User: What surface of the Amorphus thiol-disulfide isomerase/thioredoxin does this antibody Fv cover?

Target: MAAENAAGLSEVATGTLAGFTPTDKATDLSSLSFRNGAGEPVTLADFSGKTVLLNLWATWCAPCRAEMPSLDNLEDQRGSDDFQVVAVSVDTKTDGRAEKFYEETGIDDLVFFIEPTLTLFNTLKENGLAYGMPTTLLIDGNGCHVGSLNGPAEWDAPEALALVDAALAERDGTSAE

Starting binder: VH: EVQLQQSGPVLVKPGASVKISCKASGYNFSKKSMHWVRQSNGKSLEWIGRISPAFDDTSYKHNFKDKASLTVDKSSSTAYMELHSLTSEDSAVYYCARGDLDYWGQGTTLTVSS VL: QAVVTQESALTTSPGETVTLTCRSSTGFSEFIFNLNWVQEKPDHLFTGLIAGQLGRVPGVPARFSGSLIGDKAALTITGAQTEDEAIYFCALGPPQGTVFGGGTKLTVL

A model of the two together, with the target as the first chain:
Amino acid sequence: MAAENAAGLSEVATGTLAGFTPTDKATDLSSLSFRNGAGEPVTLADFSGKTVLLNLWATWCAPCRAEMPSLDNLEDQRGSDDFQVVAVSVDTKTDGRAEKFYEETGIDDLVFFIEPTLTLFNTLKENGLAYGMPTTLLIDGNGCHVGSLNGPAEWDAPEALALVDAALAERDGTSAE
Amino acid sequence: EVQLQQSGPVLVKPGASVKISCKASGYNFSKKSMHWVRQSNGKSLEWIGRISPAFDDTSYKHNFKDKASLTVDKSSSTAYMELHSLTSEDSAVYYCARGDLDYWGQGTTLTVSS
Amino acid sequence: QAVVTQESALTTSPGETVTLTCRSSTGFSEFIFNLNWVQEKPDHLFTGLIAGQLGRVPGVPARFSGSLIGDKAALTITGAQTEDEAIYFCALGPPQGTVFGGGTKLTVL
Repeated sequence: MAAENAAGLSEVATGTLAGFTPTDKATDLSSLSFRNGAGEPVTLADFSGKTVLLNLWATWCAPCRAEMPSLDNLEDQRGSDDFQVVAVSVDTKTDGRAEKFYEETGIDDLVFFIEPTLTLFNTLKENGLAYGMPTTLLIDGNGCHVGSLNGPAEWDAPEALALVDAALAERDGTSAE
Repeated sequence: EVQLQQSGPVLVKPGASVKISCKASGYNFSKKSMHWVRQSNGKSLEWIGRISPAFDDTSYKHNFKDKASLTVDKSSSTAYMELHSLTSEDSAVYYCARGDLDYWGQGTTLTVSS
Repeated sequence: QAVVTQESALTTSPGETVTLTCRSSTGFSEFIFNLNWVQEKPDHLFTGLIAGQLGRVPGVPARFSGSLIGDKAALTITGAQTEDEAIYFCALGPPQGTVFGGGTKLTVL
């Protein structure tokens, strides 16, 4: 599925998403681990069946903060049984600063996730899947990497909605509509 | 202390295959990727590929996809690069390097001679 | 695809401050962590100097520092020593895999 999606996703990755790079290789990322708002461990396998937009951000990262409202709007407009934005703070200080950012910015639709040891970011960086902040990975319902964007985007722009819709349409043989 | 110990120099004929090893110590081998790089005739470095034990995954520079095969043995903390269908143009010094390019092996000289 | 360019050679003297530069066709930013500096000494001795967010690799002398200056990445040696005579490579990681610059030969007279 991920390899067959690559050409179709390239066609819609324009404008704010011009840097989006679809992958030919369906690398299994289901073991990636982080924490929910209660501090409990979760993995991407817990989102099996959903297309996931995984976003790594931090409170010290100005371009990350600038795009967070658009990610919240994307979740509002496309969140479903078939799609979820999974924004994970990589702040190492666990003093509530990332939660405070959500409150102060009015983030209402994103579920809060955090990974404070930097294991998540460093694992992705070591393996060529992240090399800066913000990093955003598109992941299919089998936990496999579909494509990436390094750097910020307007995630509620028409091209971002089209990218998500295209990723969901490529699931046509296993329709979960 | 992190160390990467490579296998010794190799002399082979054109058309042969060789397997170069890189034994790691001083860190959790399964948590870090390993890069392979070559340097020909004192020229700049050329990236060959990377292997990620964390994801059981490999990535290769396009021109090395049919030339190199990367594997690991987690139980011995050893990375391997097999090079296929060798020609004299493959004569070079080959290095393993840990994922941040922070620690490097000592190099393995490969000579392909008819 | 990124093109990484370095000076071919530089000369300095013991005690002097010298700065090596690296340009990338894709540019640099403080939020990009895929830039490395690597030293090659005689007998194929490679060591990493700068990695991550321009941090020194543990054990690397404090005289080495990495920075961004304008549109370039820079490796600065403050108080160069004769043992710093070496070839220095700039390396830029993904998305196309790692791309090395051509290396800068530093001579310390």

Advisor: Mainly a helix and loop running from Phe121 to Met133. The heavy chain meets Lys125, Glu126, Asn127 and a loop around Thr27. The light chain covers Tyr131 and a largely hydrophobic patch including Trp60, Pro63 and Met133.

H: and L: mark the binder's heavy and light chains, target residues are unprefixed, and numbering is sequential along each chain. All structures and binding changes here are computed, with no confirmation by measurement.

User: What would you expect from H:D100Q with L:F33L?

Advisor: Expect much weaker binding. H:Asp100 normally forms a salt bridge with Lys125, while L:Phe33 nestles among Trp60, Phe121 and Met133. The mutant cannot be placed reliably. Losing the aromatic ring may be costly, but neither swap is tested alone.

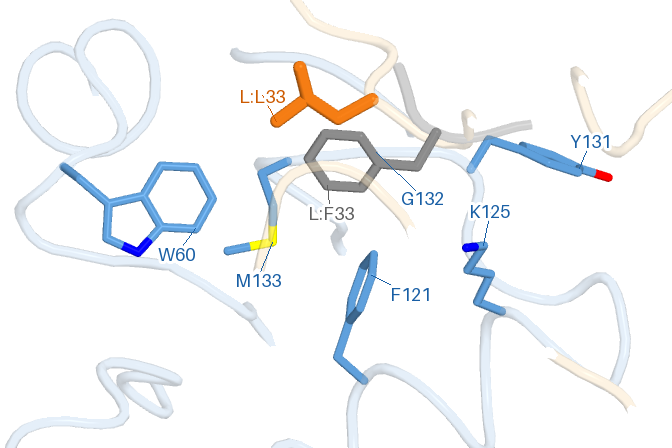
L:F33L near Trp60, Phe121 and Met133, with the old side chain gray, the new one orange and target residues blue. Here and below, any dashes link polar atoms that lie close in one sampled model; the text goes by what most predictions agree on, which may be fewer bonds.

User: Where does L:F31V with L:F33W land relative to the reference, our best design so far?

Advisor: Below it, in the prediction. L:Phe31 lies against Trp60, Cys61 and Pro63. Valine may underfill that site and tryptophan may crowd its own, though the modelled complex is too uncertain to tell.

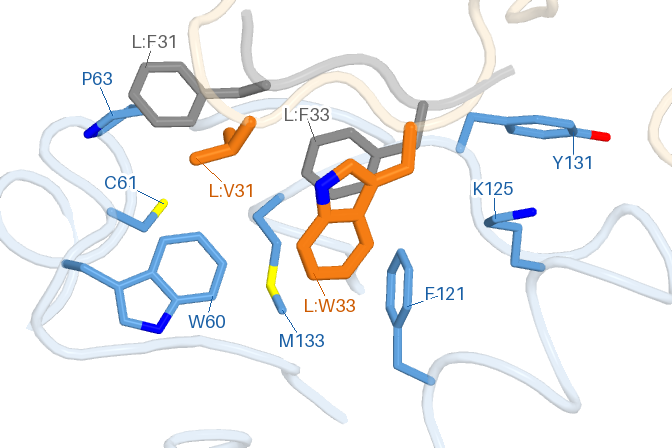
L:F31V and L:F33W near Trp60, Pro63, Phe121 and Met133.

User: Should L:I32S with L:P94S bind worse than the reference?

Advisor: No, it is predicted to bind far better and becomes the reference. Light position 32 only grazes Tyr131 and Gly132 either way. L:Ser94 trades proline's packing against Gly128 and Tyr131 for a backbone hydrogen bond to Tyr131. Proline lacks an amide hydrogen and restricts the backbone, so replacing it may permit that bond, although either swap could contribute.

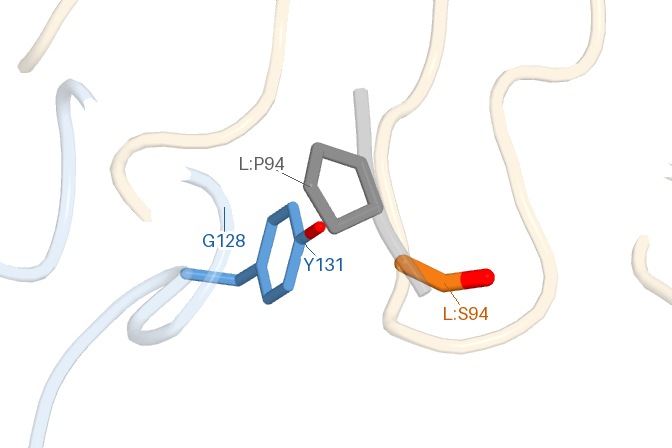
L:P94S beside Gly128 and Tyr131.

User: Does H:R50I with L:F31G make the association less stable?

Advisor: Yes, the computed association is far less stable. Heavy position 50 makes little contact before or after. L:Gly31 gives up the ring's packing and the backbone bond to Met133, and L:Phe33 loses its bond to Tyr131. That loosened CDR-L1 grip probably outweighs new heavy-chain bonds to Lys25.

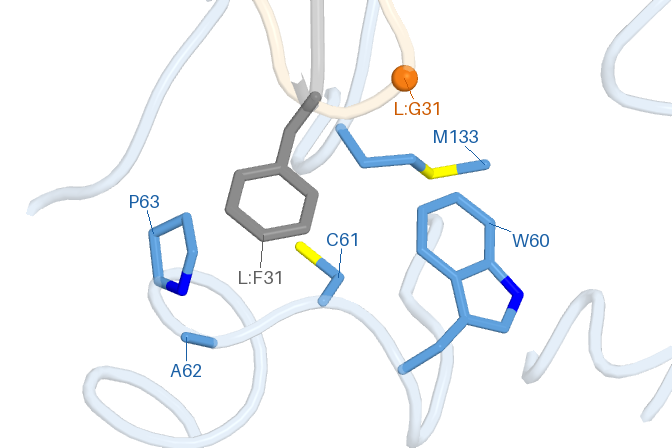
L:F31G near Trp60, Cys61, Pro63 and Met133.

User: What's L:F31I with L:S94I likely to do to binding?

Advisor: Diminish it, the prediction says. L:Ile94 keeps the backbone bond to Tyr131. L:Ile31 touches Pro63 and Met133 but loses Trp60, Cys61 and the backbone bond, while L:Phe33 also leaves Trp60. Hydrophobicity alone seems a poor substitute for a flat ring.

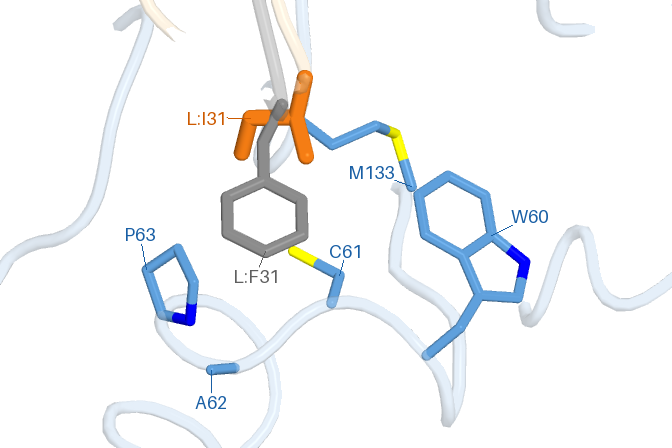
L:F31I near Trp60, Pro63 and Met133.

User: What's the verdict on L:G93S?

Advisor: Neutral, with predicted binding about unchanged. Serine rests against Tyr131, which glycine hardly reaches, but the extra contact apparently adds little. The reference stays.

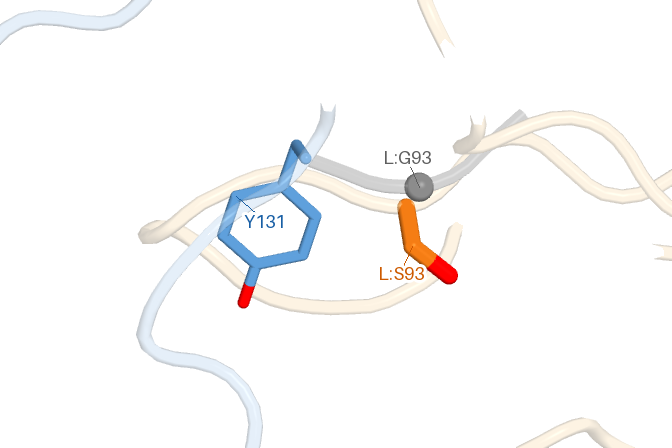
L:G93S beside Tyr131.

User: What would you expect from H:K32R with H:A54L?

Advisor: Expect stronger binding, so both swaps carry forward. H:Arg32 preserves lysine's salt bridge to Glu126 and adds packing there. H:Leu54 skims Thr123 and Asn127, where alanine skims only Asn127. Arginine's broad charged group may cover Glu126 better, but the credit cannot be divided.

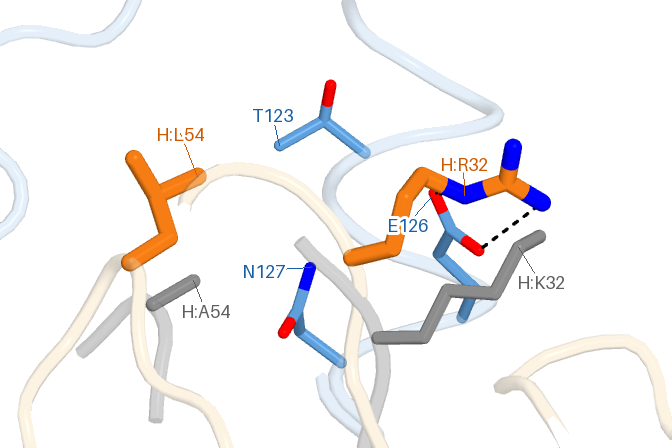
H:K32R and H:A54L near Thr123, Glu126 and Asn127.

User: Where does L:N34L with L:S94I land?

Advisor: Below the reference, as modelled. L:Leu34 keeps asparagine's contact with Tyr131 and reaches Lys125, which L:Phe33 relinquishes. This time L:Ile94 loses the backbone bond to Tyr131, and L:Phe31 loses its own to Met133. Those bonds plausibly matter more than the added hydrophobic bulk.

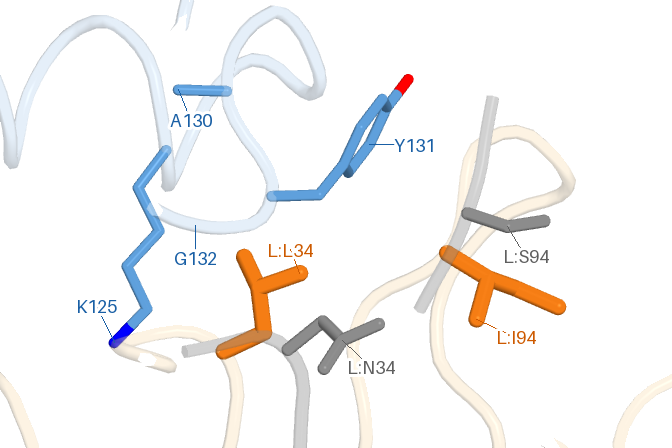
L:N34L and L:S94I near Lys125 and Tyr131.

User: Should H:D100Y bind worse than the reference?

Advisor: No, predicted binding is about the same, and the swap is not kept. Aspartate pairs with Lys125 but sits near the like-charged Glu126. Tyrosine instead lies along Lys125 and hydrogen-bonds to its backbone. New CDR-H2 bonds to Lys25 and Thr27 may offset losing the H:Arg32 salt bridge and some L:Phe33 packing.

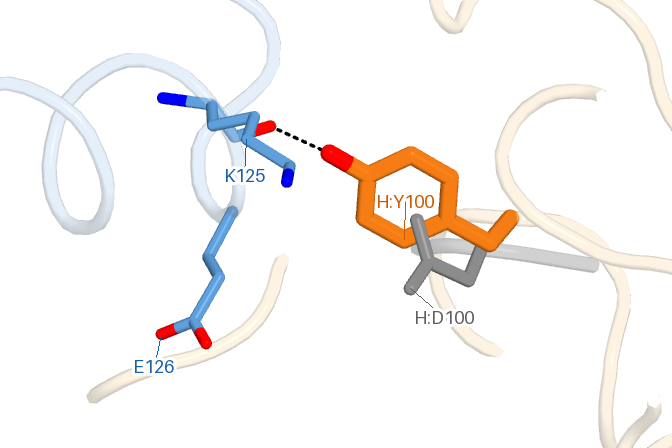
H:D100Y near Lys125 and Glu126, with the old binder overlaid on the new pose.

User: Does H:D57G with L:G93A destabilize the association?

Advisor: No, computed stability is similar, so the reference holds. Glycine removes the salt bridge from H:Asp57 to Lys25, while L:Ala93 gains packing against Tyr131. The effects may cancel, or both may be small.

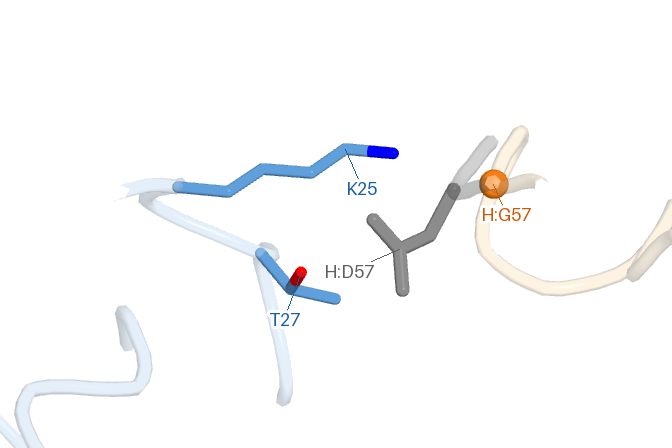
H:D57G near Lys25 and Thr27.

User: What's H:R50S with L:N34Y likely to do?

Advisor: It is expected to weaken binding. H:Ser50 loses arginine's contact with Asn127. L:Tyr34 still meets Tyr131, but L:Phe33 comes off Trp60, perhaps because the larger neighbour shifts the loop. A new bond from H:Ser59 to Lys25 apparently cannot compensate.

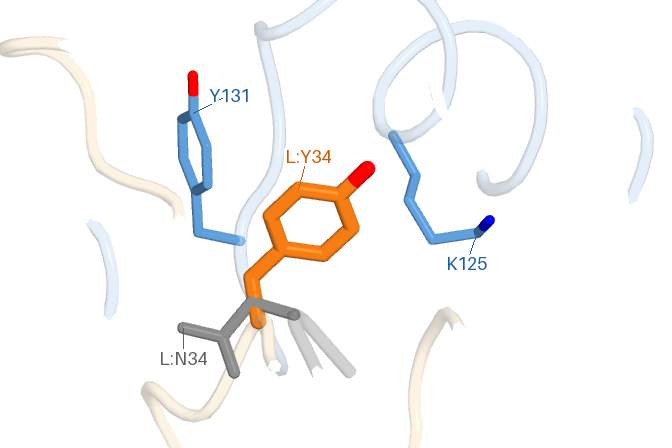
L:N34Y near Lys125 and Tyr131.

User: What's the verdict on H:S52K with H:G99L?

Advisor: Unfavourable, with much weaker predicted binding. In the reference, H:Ser52 hydrogen-bonds to Asn127 and H:Gly99 sits just within reach of Glu126. Long side chains could crowd this helix, but the mutant yields no trustworthy structure to confirm that.

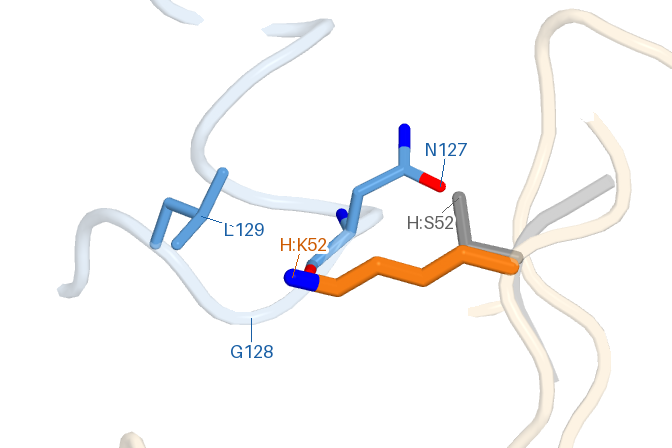
H:S52K near Asn127, Gly128 and Leu129, with the mutant overlaid on the earlier pose.

User: What would you expect from L:G93S on the current reference?

Advisor: Expect roughly unchanged binding again. Serine turns a glancing contact with Tyr131 into packing without evident benefit, so glycine stays.

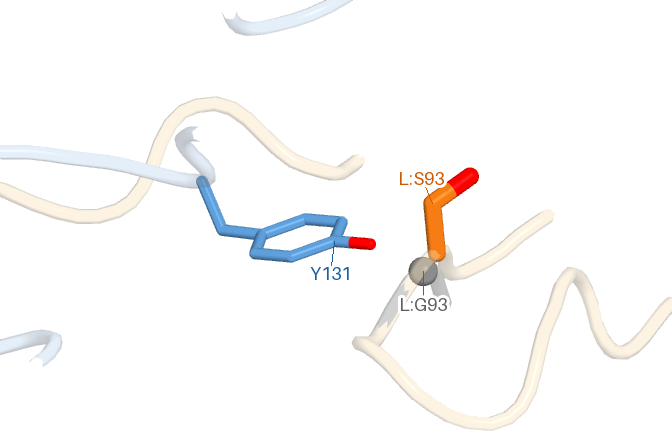
L:G93S next to Tyr131.

User: Where does H:S33T with H:D100S land?

Advisor: On par in the prediction, so neither is kept. H:Ser33 bonds to the Glu126 backbone and touches Asn127, whereas threonine hydrogen-bonds with both residues. H:Ser100 drops the Lys125 salt bridge but also the repulsion near Glu126, possibly an even trade.

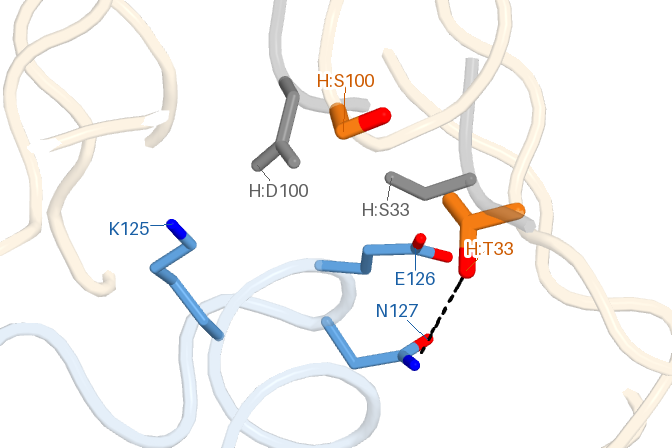
H:S33T and H:D100S near Lys125, Glu126 and Asn127.

User: Should H:G99A bind worse than the reference?

Advisor: No, it is predicted to bind better and becomes the reference. Alanine presses against Glu126, which glycine only brushes. Hydrogen bonds also appear from H:Arg50 to Tyr131 and from H:Asp57 to Thr27. One methyl group may fill a small gap and steady CDR-H3.

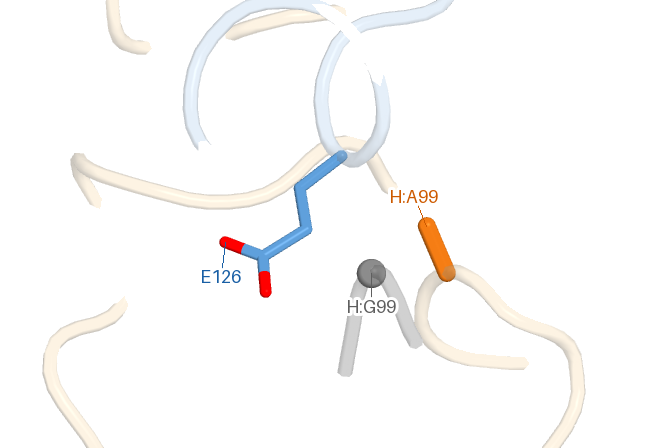
H:G99A beside Glu126.

User: Does H:S33Y with L:F33D make the association less stable?

Advisor: Yes, far less stable, as modelled. L:Asp33 retains the backbone bond to Tyr131 and meets Lys125, but abandons Phe121, Gly132 and Met133. A carboxylate probably suits that nonpolar patch poorly. H:Tyr33 exchanges serine's side-chain hydrogen bonds for packing, and H:Ala99 loses its packing against Glu126, so both swaps may hurt.

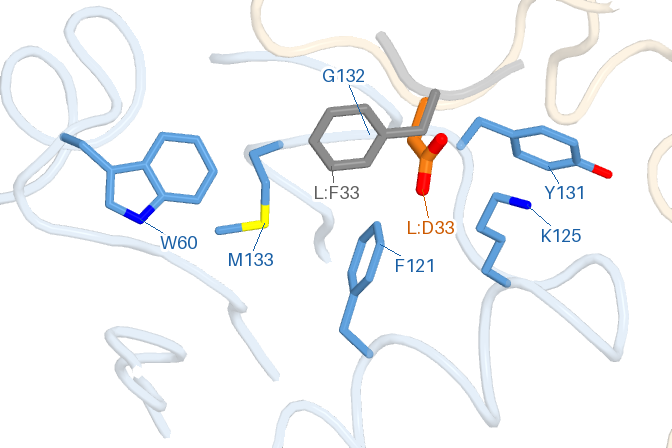
L:F33D near Phe121, Lys125, Tyr131 and Met133.

User: Which design comes out best overall?

Advisor: The one carrying L:I32S, L:P94S, H:K32R, H:A54L and H:G99A. It is predicted to bind far better than the start, with a confidently modelled interface.

Final binder: VH: EVQLQQSGPVLVKPGASVKISCKASGYNFSKRSMHWVRQSNGKSLEWIGRISPLFDDTSYKHNFKDKASLTVDKSSSTAYMELHSLTSEDSAVYYCARADLDYWGQGTTLTVSS VL: QAVVTQESALTTSPGETVTLTCRSSTGFSEFSFNLNWVQEKPDHLFTGLIAGQLGRVPGVPARFSGSLIGDKAALTITGAQTEDEAIYFCALGSPQGTVFGGGTKLTVL

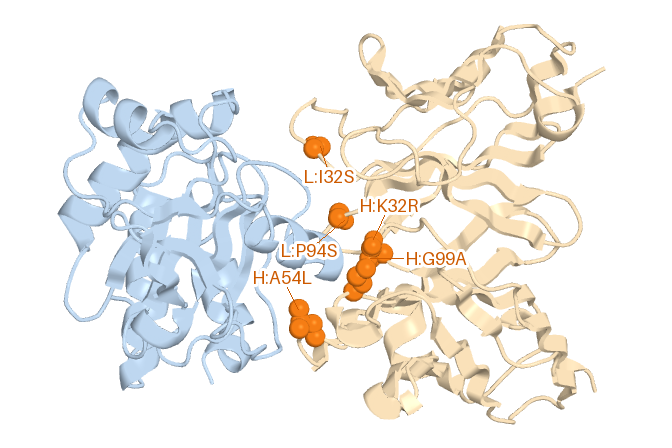
The final complex, with the target pale blue, the binder pale orange and changed side chains as orange spheres.

User: So what does this target want from a binder?

Advisor: The predictions favor L:Phe31 against Trp60, Cys61 and Pro63, and L:Phe33 against Phe121 and Met133. Backbone hydrogen bonds secure this region, from L:Phe31 to Met133 and from L:Phe33 and L:Ser94 to Tyr131. Along Glu126 and Asn127, they favor small hydrogen-bonding residues at heavy positions 33 and 52, a positive side chain such as H:Arg32, and the compact H:Ala99. H:Phe55 spans the helix and the Thr27 loop, though no mutant tests it. Heavy positions 57 and 100 and light position 93 tolerate some variation.

Avoid replacing either light-chain phenylalanine, enlarging L:Asn34, shortening H:Arg50, putting isoleucine at light position 94, or adding bulky residues at heavy positions 33, 52 and 99. Each accompanies weaker predicted binding, though always alongside another swap, so the individual costs remain uncertain.